# A nanobody on the helical face of a carboxymuconolactone decarboxylase-like protein

The surface covered by this nanobody was largely helical, with loops from near both ends of the target chain at its edges. It mixed greasy methionine and tryptophan side chains with polar and charged ones. The target was a carboxymuconolactone decarboxylase-like domain-containing protein. Every structure here was predicted, and every binding outcome was inferred from those structures rather than measured.

Target sequence: MSETPTSRTPTSGTTTGTPTTARMAHPAMVLPDAMAALQALGRAVEAGPVPHRTHKLVQLRASQINGCGVCVDMHARELRAADVPEEAVWAVAAWRESPHFDEAERAALALTESVTRLADRGDTVPDAVWDAAADLFAEDELAALLLSIAGINLWNRLNAATRQPAGQRW

Starting nanobody: QVQLQESGGGLVQAGGSLRLSCAASGSTISGYAVGWYRQAPGKQRELVAVIGGESAFYADSVKGRFTISRDNAKNTVYLQMDSLRPEDTAVYYCNAFLLGSSYGDYWGQGTQVTVSS

The two are predicted to dock like this:
Amino acid sequence: MSETPTSRTPTSGTTTGTPTTARMAHPAMVLPDAMAALQALGRAVEAGPVPHRTHKLVQLRASQINGCGVCVDMHARELRAADVPEEAVWAVAAWRESPHFDEAERAALALTESVTRLADRGDTVPDAVWDAAADLFAEDELAALLLSIAGINLWNRLNAATRQPAGQRW
Amino acid sequence: QVQLQESGGGLVQAGGSLRLSCAASGSTISGYAVGWYRQAPGKQRELVAVIGGESAFYADSVKGRFTISRDNAKNTVYLQMDSLRPEDTAVYYCNAFLLGSSYGDYWGQGTQVTVSS
């Protein structure tokens, strides 16, 4: 039996070499009890005292850092659906130099970067970053922010590890 | 904004079948995962089945008896319920949500399924 090794590049839907199919069904779909738990966590976080816009800003920023294409696409669309201007959405990746974010949002974004990059640093979550957030957010707000950041990092890892396609419509 | 409406519930004898529909309006649900949940009186709402893309997953209590399917052209998700048992009696709700979004999911009003012995 002869094998004819030809290019095995997926071609359907691929324009720049981006994968068109995931490595497996999403782990949260495969384990329905895990799905229910993740949804419940998300609802508890969103019910907390942090504005919806702030949650979506931190979720987009963490997703950009972690390279989760599905999450970047999703949270950018959620910001637009919440009437956040396109210019602000584009600016999240470079928020420090943008006029679109108020003091609380800037503190939340800085916290997001530090909490997302834990493994890349010796000084995890510097005091200056923490103090800025703690000055602007009450304890219950900080709890909601931290859980929002940790939660999106969980989703980023699941989506990235399984190569879920960006822009996928279910 | 997505609005969901369940239909197809009713009274059926044990061993019978029903087909539930979850019709979406306002926007397409082709980008959402869609789940069916049920809640019996005095009990917690529980997940029954979920479909995302072409993959479907089921609670152990309904595997082999229930089938979830999607018709994107009709903007509708179905739950085929075969070999019904009295313990399947509940209000059935459909839920559309985005994986990775912890808020902004949508729920229908529910449809009653009653299975008589």

Residues were numbered sequentially along each chain, not by an antibody scheme. Each trial applied its swaps to the working design, the best nanobody up to that point.

## Trial 1. Positions 32 and 99

Where lysine stood in place of Tyr32 and isoleucine in place of Leu99, predicted affinity was preserved. Position 32, in CDR1, only grazed target Trp170 with either side chain. In CDR3, Ile99 kept leucine's contacts with target His26 and Met29 but lost those with Met35, Trp155 and Trp170, at no evident net cost. Neither swap was kept.

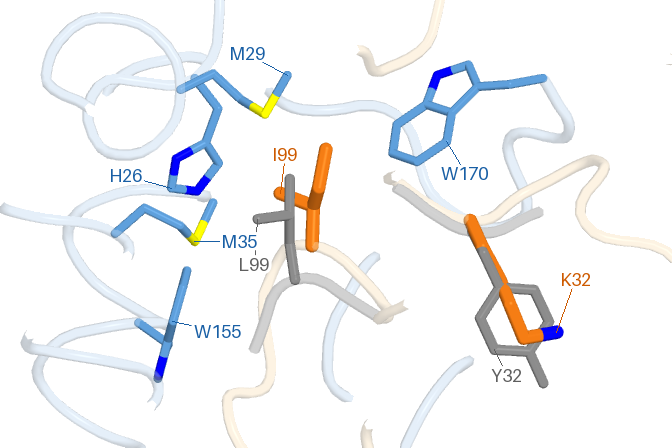
Isoleucine in place of Leu99 and lysine in place of Tyr32, with old side chains gray, new ones orange, and target His26, Met29, Met35, Trp155 and Trp170 blue. These views use one predicted model apiece and draw its polar contacts as dashes; the description keeps to bonds found in a majority of the models.

## Trial 2. Positions 31 and 105

The short version for arginine in place of Gly31 and glutamate in place of Asp105 was likely better binding. Glycine in CDR1 had hardly reached the target, whereas Arg31 lay against target Gln168, although near the like charge of Arg77. In CDR3, the longer Glu105 kept the salt bridge to target Arg43 and also packed against it. Both swaps entered the working design.

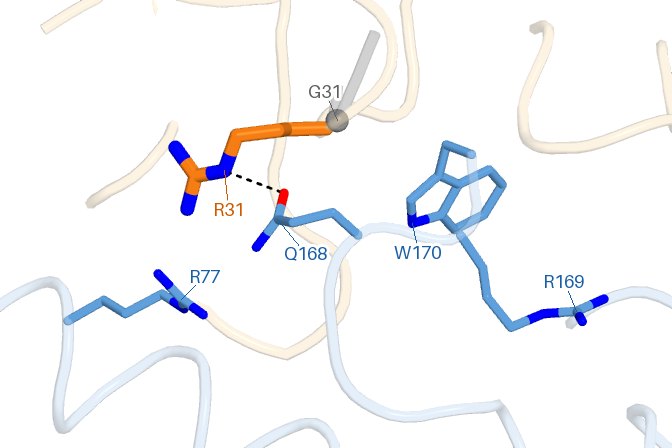
Arginine in place of Gly31, with target Arg77, Gln168, Arg169 and Trp170.

## Trial 3. Position 105

With aspartate in place of Glu105, the modelled complex stayed as stable as before. Either acid packed against target Arg43 and paired with its charge. This reversal left Arg31 as the only change from the start, pointing to it as the source of the preceding gain. Glu105 stayed.

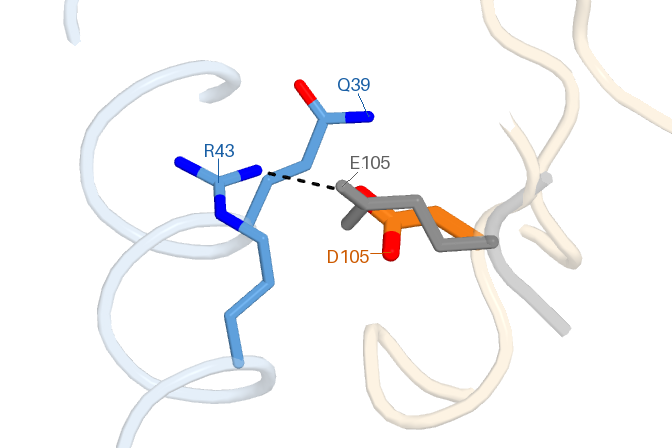
Aspartate in place of Glu105, with target Gln39 and Arg43.

## Trial 4. Positions 95 and 97

Modeling suggested that, with glutamine in place of Asn95 and methionine in place of Phe97, the binder retained its affinity. Both CDR3 swaps conserved the local chemistry. The longer amide still hydrogen-bonded to target Gln39, and methionine still covered Met35 and Gln39, though not Trp155. Neither was adopted.

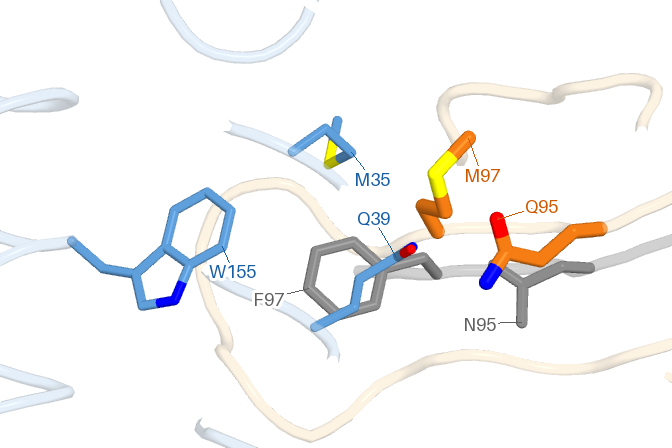
Methionine in place of Phe97 and glutamine in place of Asn95, with target Met35, Gln39 and Trp155.

## Trial 5. Positions 30 and 101

Judged against the working design, threonine in place of Ser30 with leucine in place of Ser101 conferred diminished predicted binding. Thr30 lost serine's contact with target Trp170. In CDR3, Ser101 had hydrogen-bonded to target Lys56 and Glu78; leucine kept a backbone bond to Lys56 and lodged among Gln59, Ile152, Trp155 and their neighbours. The binder shifted, and its Glu105 parted from target Arg43, so the new packing may have come at the expense of the overall fit. Both serines stayed.

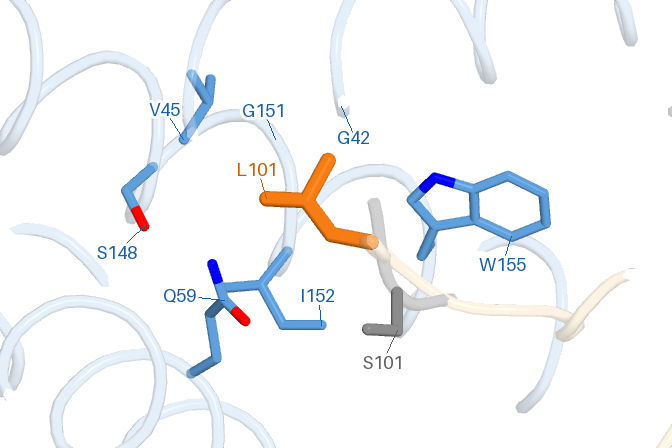
Leucine in place of Ser101, with target residues including Gln59, Ile152 and Trp155.

## Trial 6. Position 53

Where leucine stood in place of Gly53, predicted affinity slipped. Glycine in CDR2 had only brushed target Trp170, while leucine packed against it and made a backbone hydrogen bond to Gln168. These added contacts did not explain the loss; perhaps the loop needed a backbone shape that glycine adopts more easily. Gly53 stayed.

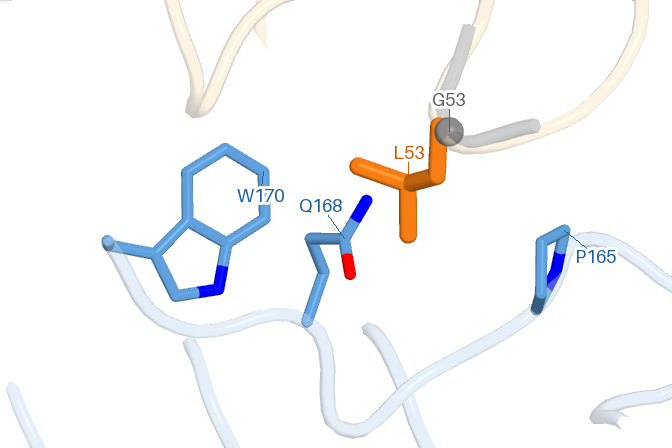
Leucine in place of Gly53, with the old binder laid onto the new pose beside target Pro165, Gln168 and Trp170.

## Trial 7. Positions 100 and 101

For alanine in place of Gly100 and asparagine in place of Ser101, the short version was likely no change in binding. Ala100 traded a backbone hydrogen bond to target His75 for packing on Met74. Asn101 gave up serine's bonds to target Lys56 and Glu78 and made only glancing contacts, suggesting that those bonds were dispensable in this pairing. Neither swap was kept.

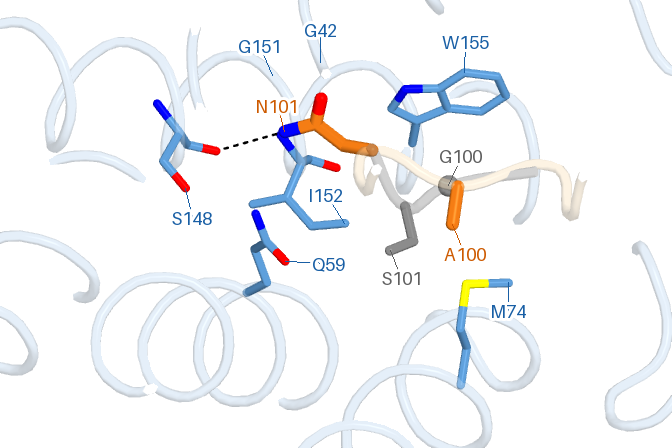
Asparagine in place of Ser101 and alanine in place of Gly100, with target residues including Gln59, Met74 and Trp155.

## Trial 8. Position 52

Owing to aspartate in place of Gly52, the modelled complex strengthened. At a CDR2 position that had scarcely met the target, Asp52 rested on target Met29 and formed a salt bridge with Arg169. That charge pairing was the likeliest cause, although target Trp170 also exchanged contact with binder Leu99 for contact with binder Arg31. Asp52 was carried forward.

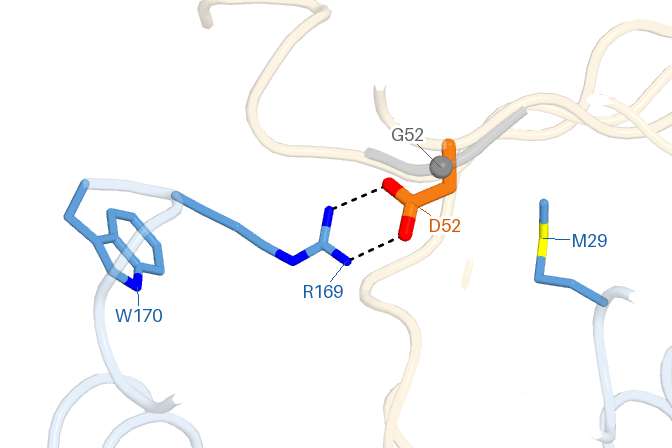
Aspartate in place of Gly52, with target Met29, Arg169 and Trp170.

## Trial 9. Positions 97 and 99

Modeling suggested that, with tyrosine in place of Phe97 and histidine in place of Leu99, the binder lost much of its affinity. The more polar His99 left the patch formed by target His26, Met29, Met35 and Trp155, and Tyr97 took its place. As the binder moved, framework Tyr37 lost its bond to target Gln39, and framework Leu47 came off target Pro32 and Met35. Added polarity may have suited this greasy patch poorly, but neither swap could be blamed alone. Both were discarded.

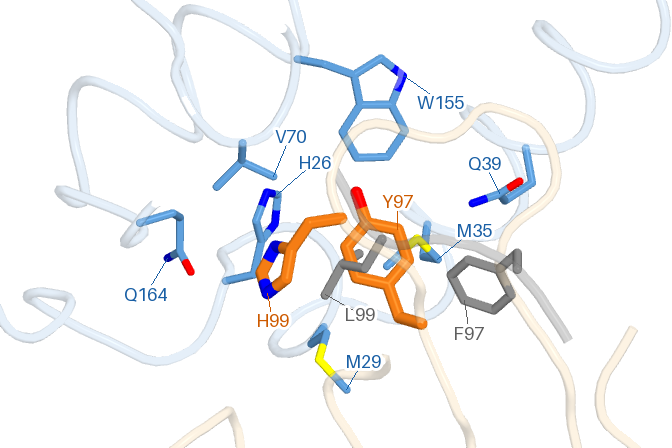
Histidine in place of Leu99 and tyrosine in place of Phe97, with target residues including His26, Met29, Met35 and Trp155.

## Trial 10. Positions 101 and 102

Against the working design, aspartate in place of Ser101 with arginine in place of Ser102 conferred greatly diminished predicted binding. Both CDR3 serines had by then been hydrogen-bonded to target Trp155, Ser101 through its backbone. Asp101 merely skimmed target Met74 and the like-charged Glu78, and Arg102 skimmed Gly42. Charges are costly to strip of water, and these apparently found no partners in return. The serines stayed.

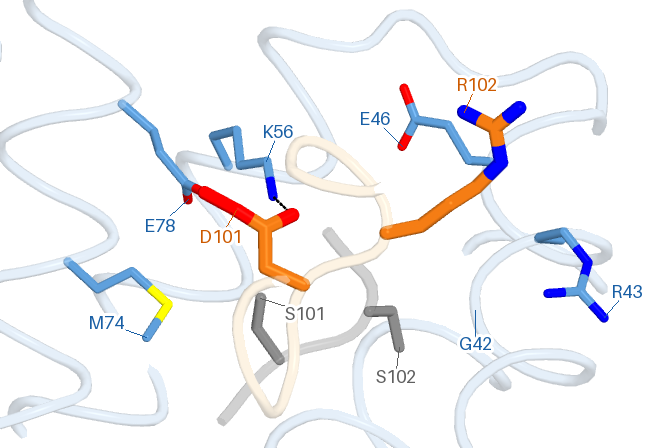
Arginine in place of Ser102 and aspartate in place of Ser101, with the old binder laid onto the new pose and target residues including Gly42, Met74 and Glu78.

## Trial 11. Position 50

Where methionine stood in place of Val50, predicted affinity fell. The longer CDR2 side chain kept valine's contact with target Met29 and reached Met35, but binder Leu47 lost its own contact with Met35. This exchange did not clearly account for the decline. Val50 stayed.

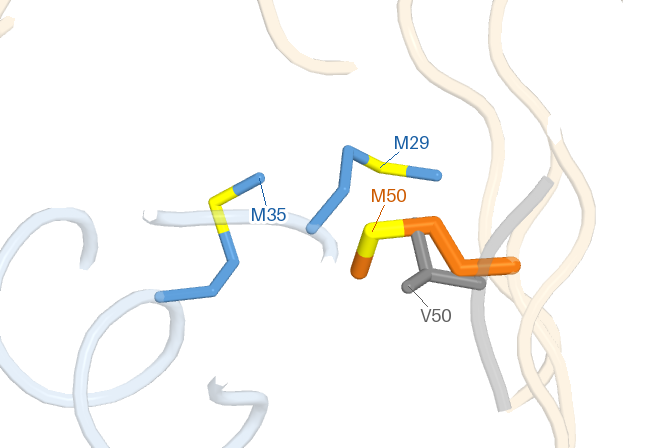
Methionine in place of Val50, with target Met29 and Met35.

## Trial 12. Positions 97 and 103

The verdict on leucine in place of Phe97 and isoleucine in place of Tyr103 was likely worse binding. Leu97 held target Met35 but traded Gln39 for Met29. Tyr103 had lain against target Lys56 and Glu78, whereas isoleucine made only fleeting contacts. The binder shifted, and its Glu105 no longer packed on target Arg43. Losing both broad rings plausibly loosened the fit of CDR3, and neither swap was kept.

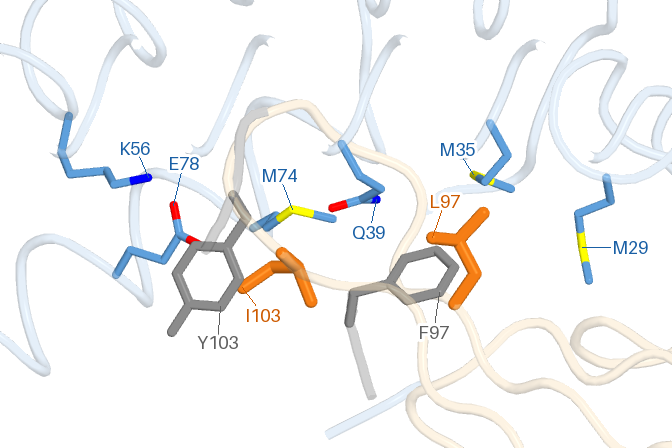
Isoleucine in place of Tyr103 and leucine in place of Phe97, with target residues including Met35, Gln39, Lys56 and Glu78.

## Trial 13. Positions 99 and 104

With isoleucine in place of Leu99 and tyrosine in place of Gly104, the modelled complex strengthened greatly. This time Ile99 matched leucine's contacts with target His26, Met29, Met35 and Trp155. Gly104 had had no lasting contact, but tyrosine settled against target Glu78 and Trp170. Nearby, binder Leu98 reached target Arg169, and binder Ser101 regained its bond to target Glu78. The new ring offered the readiest explanation, though it was never tested alone. Both swaps were carried forward.

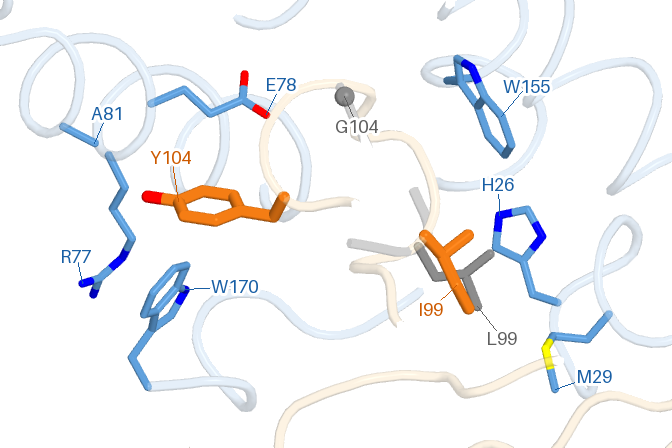
Isoleucine in place of Leu99 and tyrosine in place of Gly104, with target residues including His26, Met29, Glu78 and Trp170.

## Trial 14. Positions 32 and 55

Modeling suggested that, with proline in place of Tyr32 and aspartate in place of Ser55, the binder lost affinity sharply. Neither original residue had done more than graze the target. Pro32 packed on target Trp170, while Asp55 in CDR2 remained peripheral. However, the binder moved, and its Arg31 lost a backbone hydrogen bond to target Arg169. Proline's rigid backbone may have reshaped CDR1, though the aspartate could have contributed. Both were dropped.

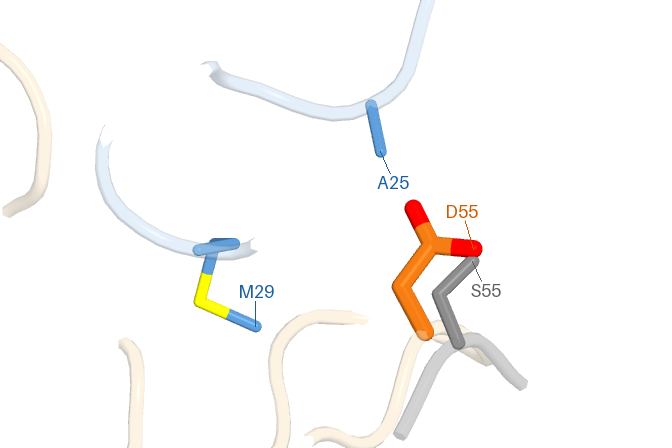
Aspartate in place of Ser55, with target Ala25 and Met29.

## Trial 15. Positions 50 and 57

Judged against the working design, phenylalanine in place of Val50 with leucine in place of Phe57 conferred no change in predicted binding. Phe50 spanned target Met29 and Met35. Leu57, also in CDR2, kept target Met29, Val30 and Pro32, lost Ala25, and gained Leu31 and Met35. The binder shifted but still covered this hydrophobic patch, so a large residue at 50 was tolerable, at least beside a smaller one at 57. Neither swap was kept.

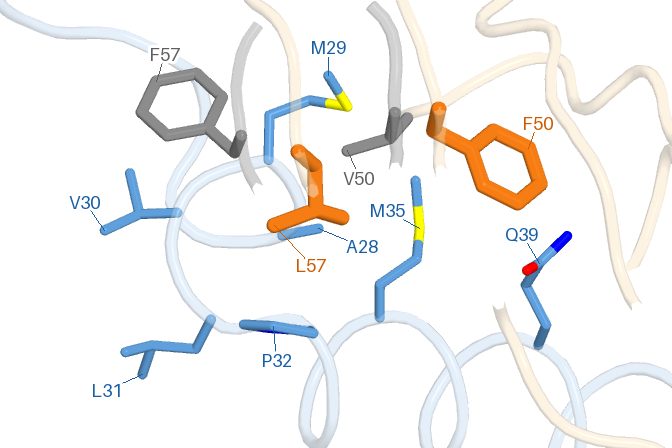
Leucine in place of Phe57 and phenylalanine in place of Val50, with target residues including Met29, Val30, Pro32 and Met35.

## What the predictions favored

The best design overall came from trial 13 and carried Arg31, Asp52, Ile99, Tyr104 and Glu105. Its interface was modelled with confidence, and it was predicted to bind far better than the starting nanobody.

Final nanobody: QVQLQESGGGLVQAGGSLRLSCAASGSTISRYAVGWYRQAPGKQRELVAVIDGESAFYADSVKGRFTISRDNAKNTVYLQMDSLRPEDTAVYYCNAFLIGSSYYEYWGQGTQVTVSS

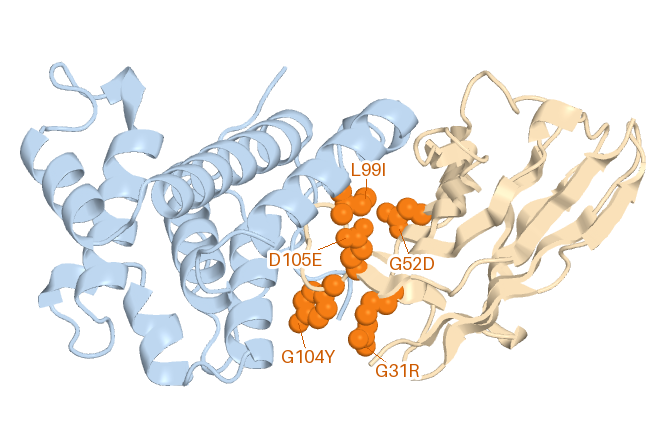
The whole final complex, with the target pale blue, the binder pale orange, and side chains that differ from the start as orange spheres.

The predictions favored hydrophobic side chains at binder positions 47, 50, 57, 97 and 99, covering the target patch around Met29, Pro32 and Met35. Around that core, they favored matched polar partners: binder Tyr37 and Asn95 for target Gln39, either acid at 105 for target Arg43, and aspartate at 52 for target Arg169. Binder Arg31 also held target Arg169, through hydrogen bonds and packing. Tyrosines at 103 and 104 lay against target Glu78, with the latter reaching Trp170. Each retained improvement included a side chain at a former glycine that had made little or no contact.

The predictions disfavored leucine at 53 and methionine at 50, despite their extra contacts. With less certainty, since these swaps came in pairs, they argued against more polar residues at 97 and 99, leucine at 101, charges at 101 and 102, removing the rings at 97 and 103 together, and proline at 32 with aspartate at 55. Small, neutral residues at 101 and 102 and an undisturbed hydrophobic core were the safer choices in these models.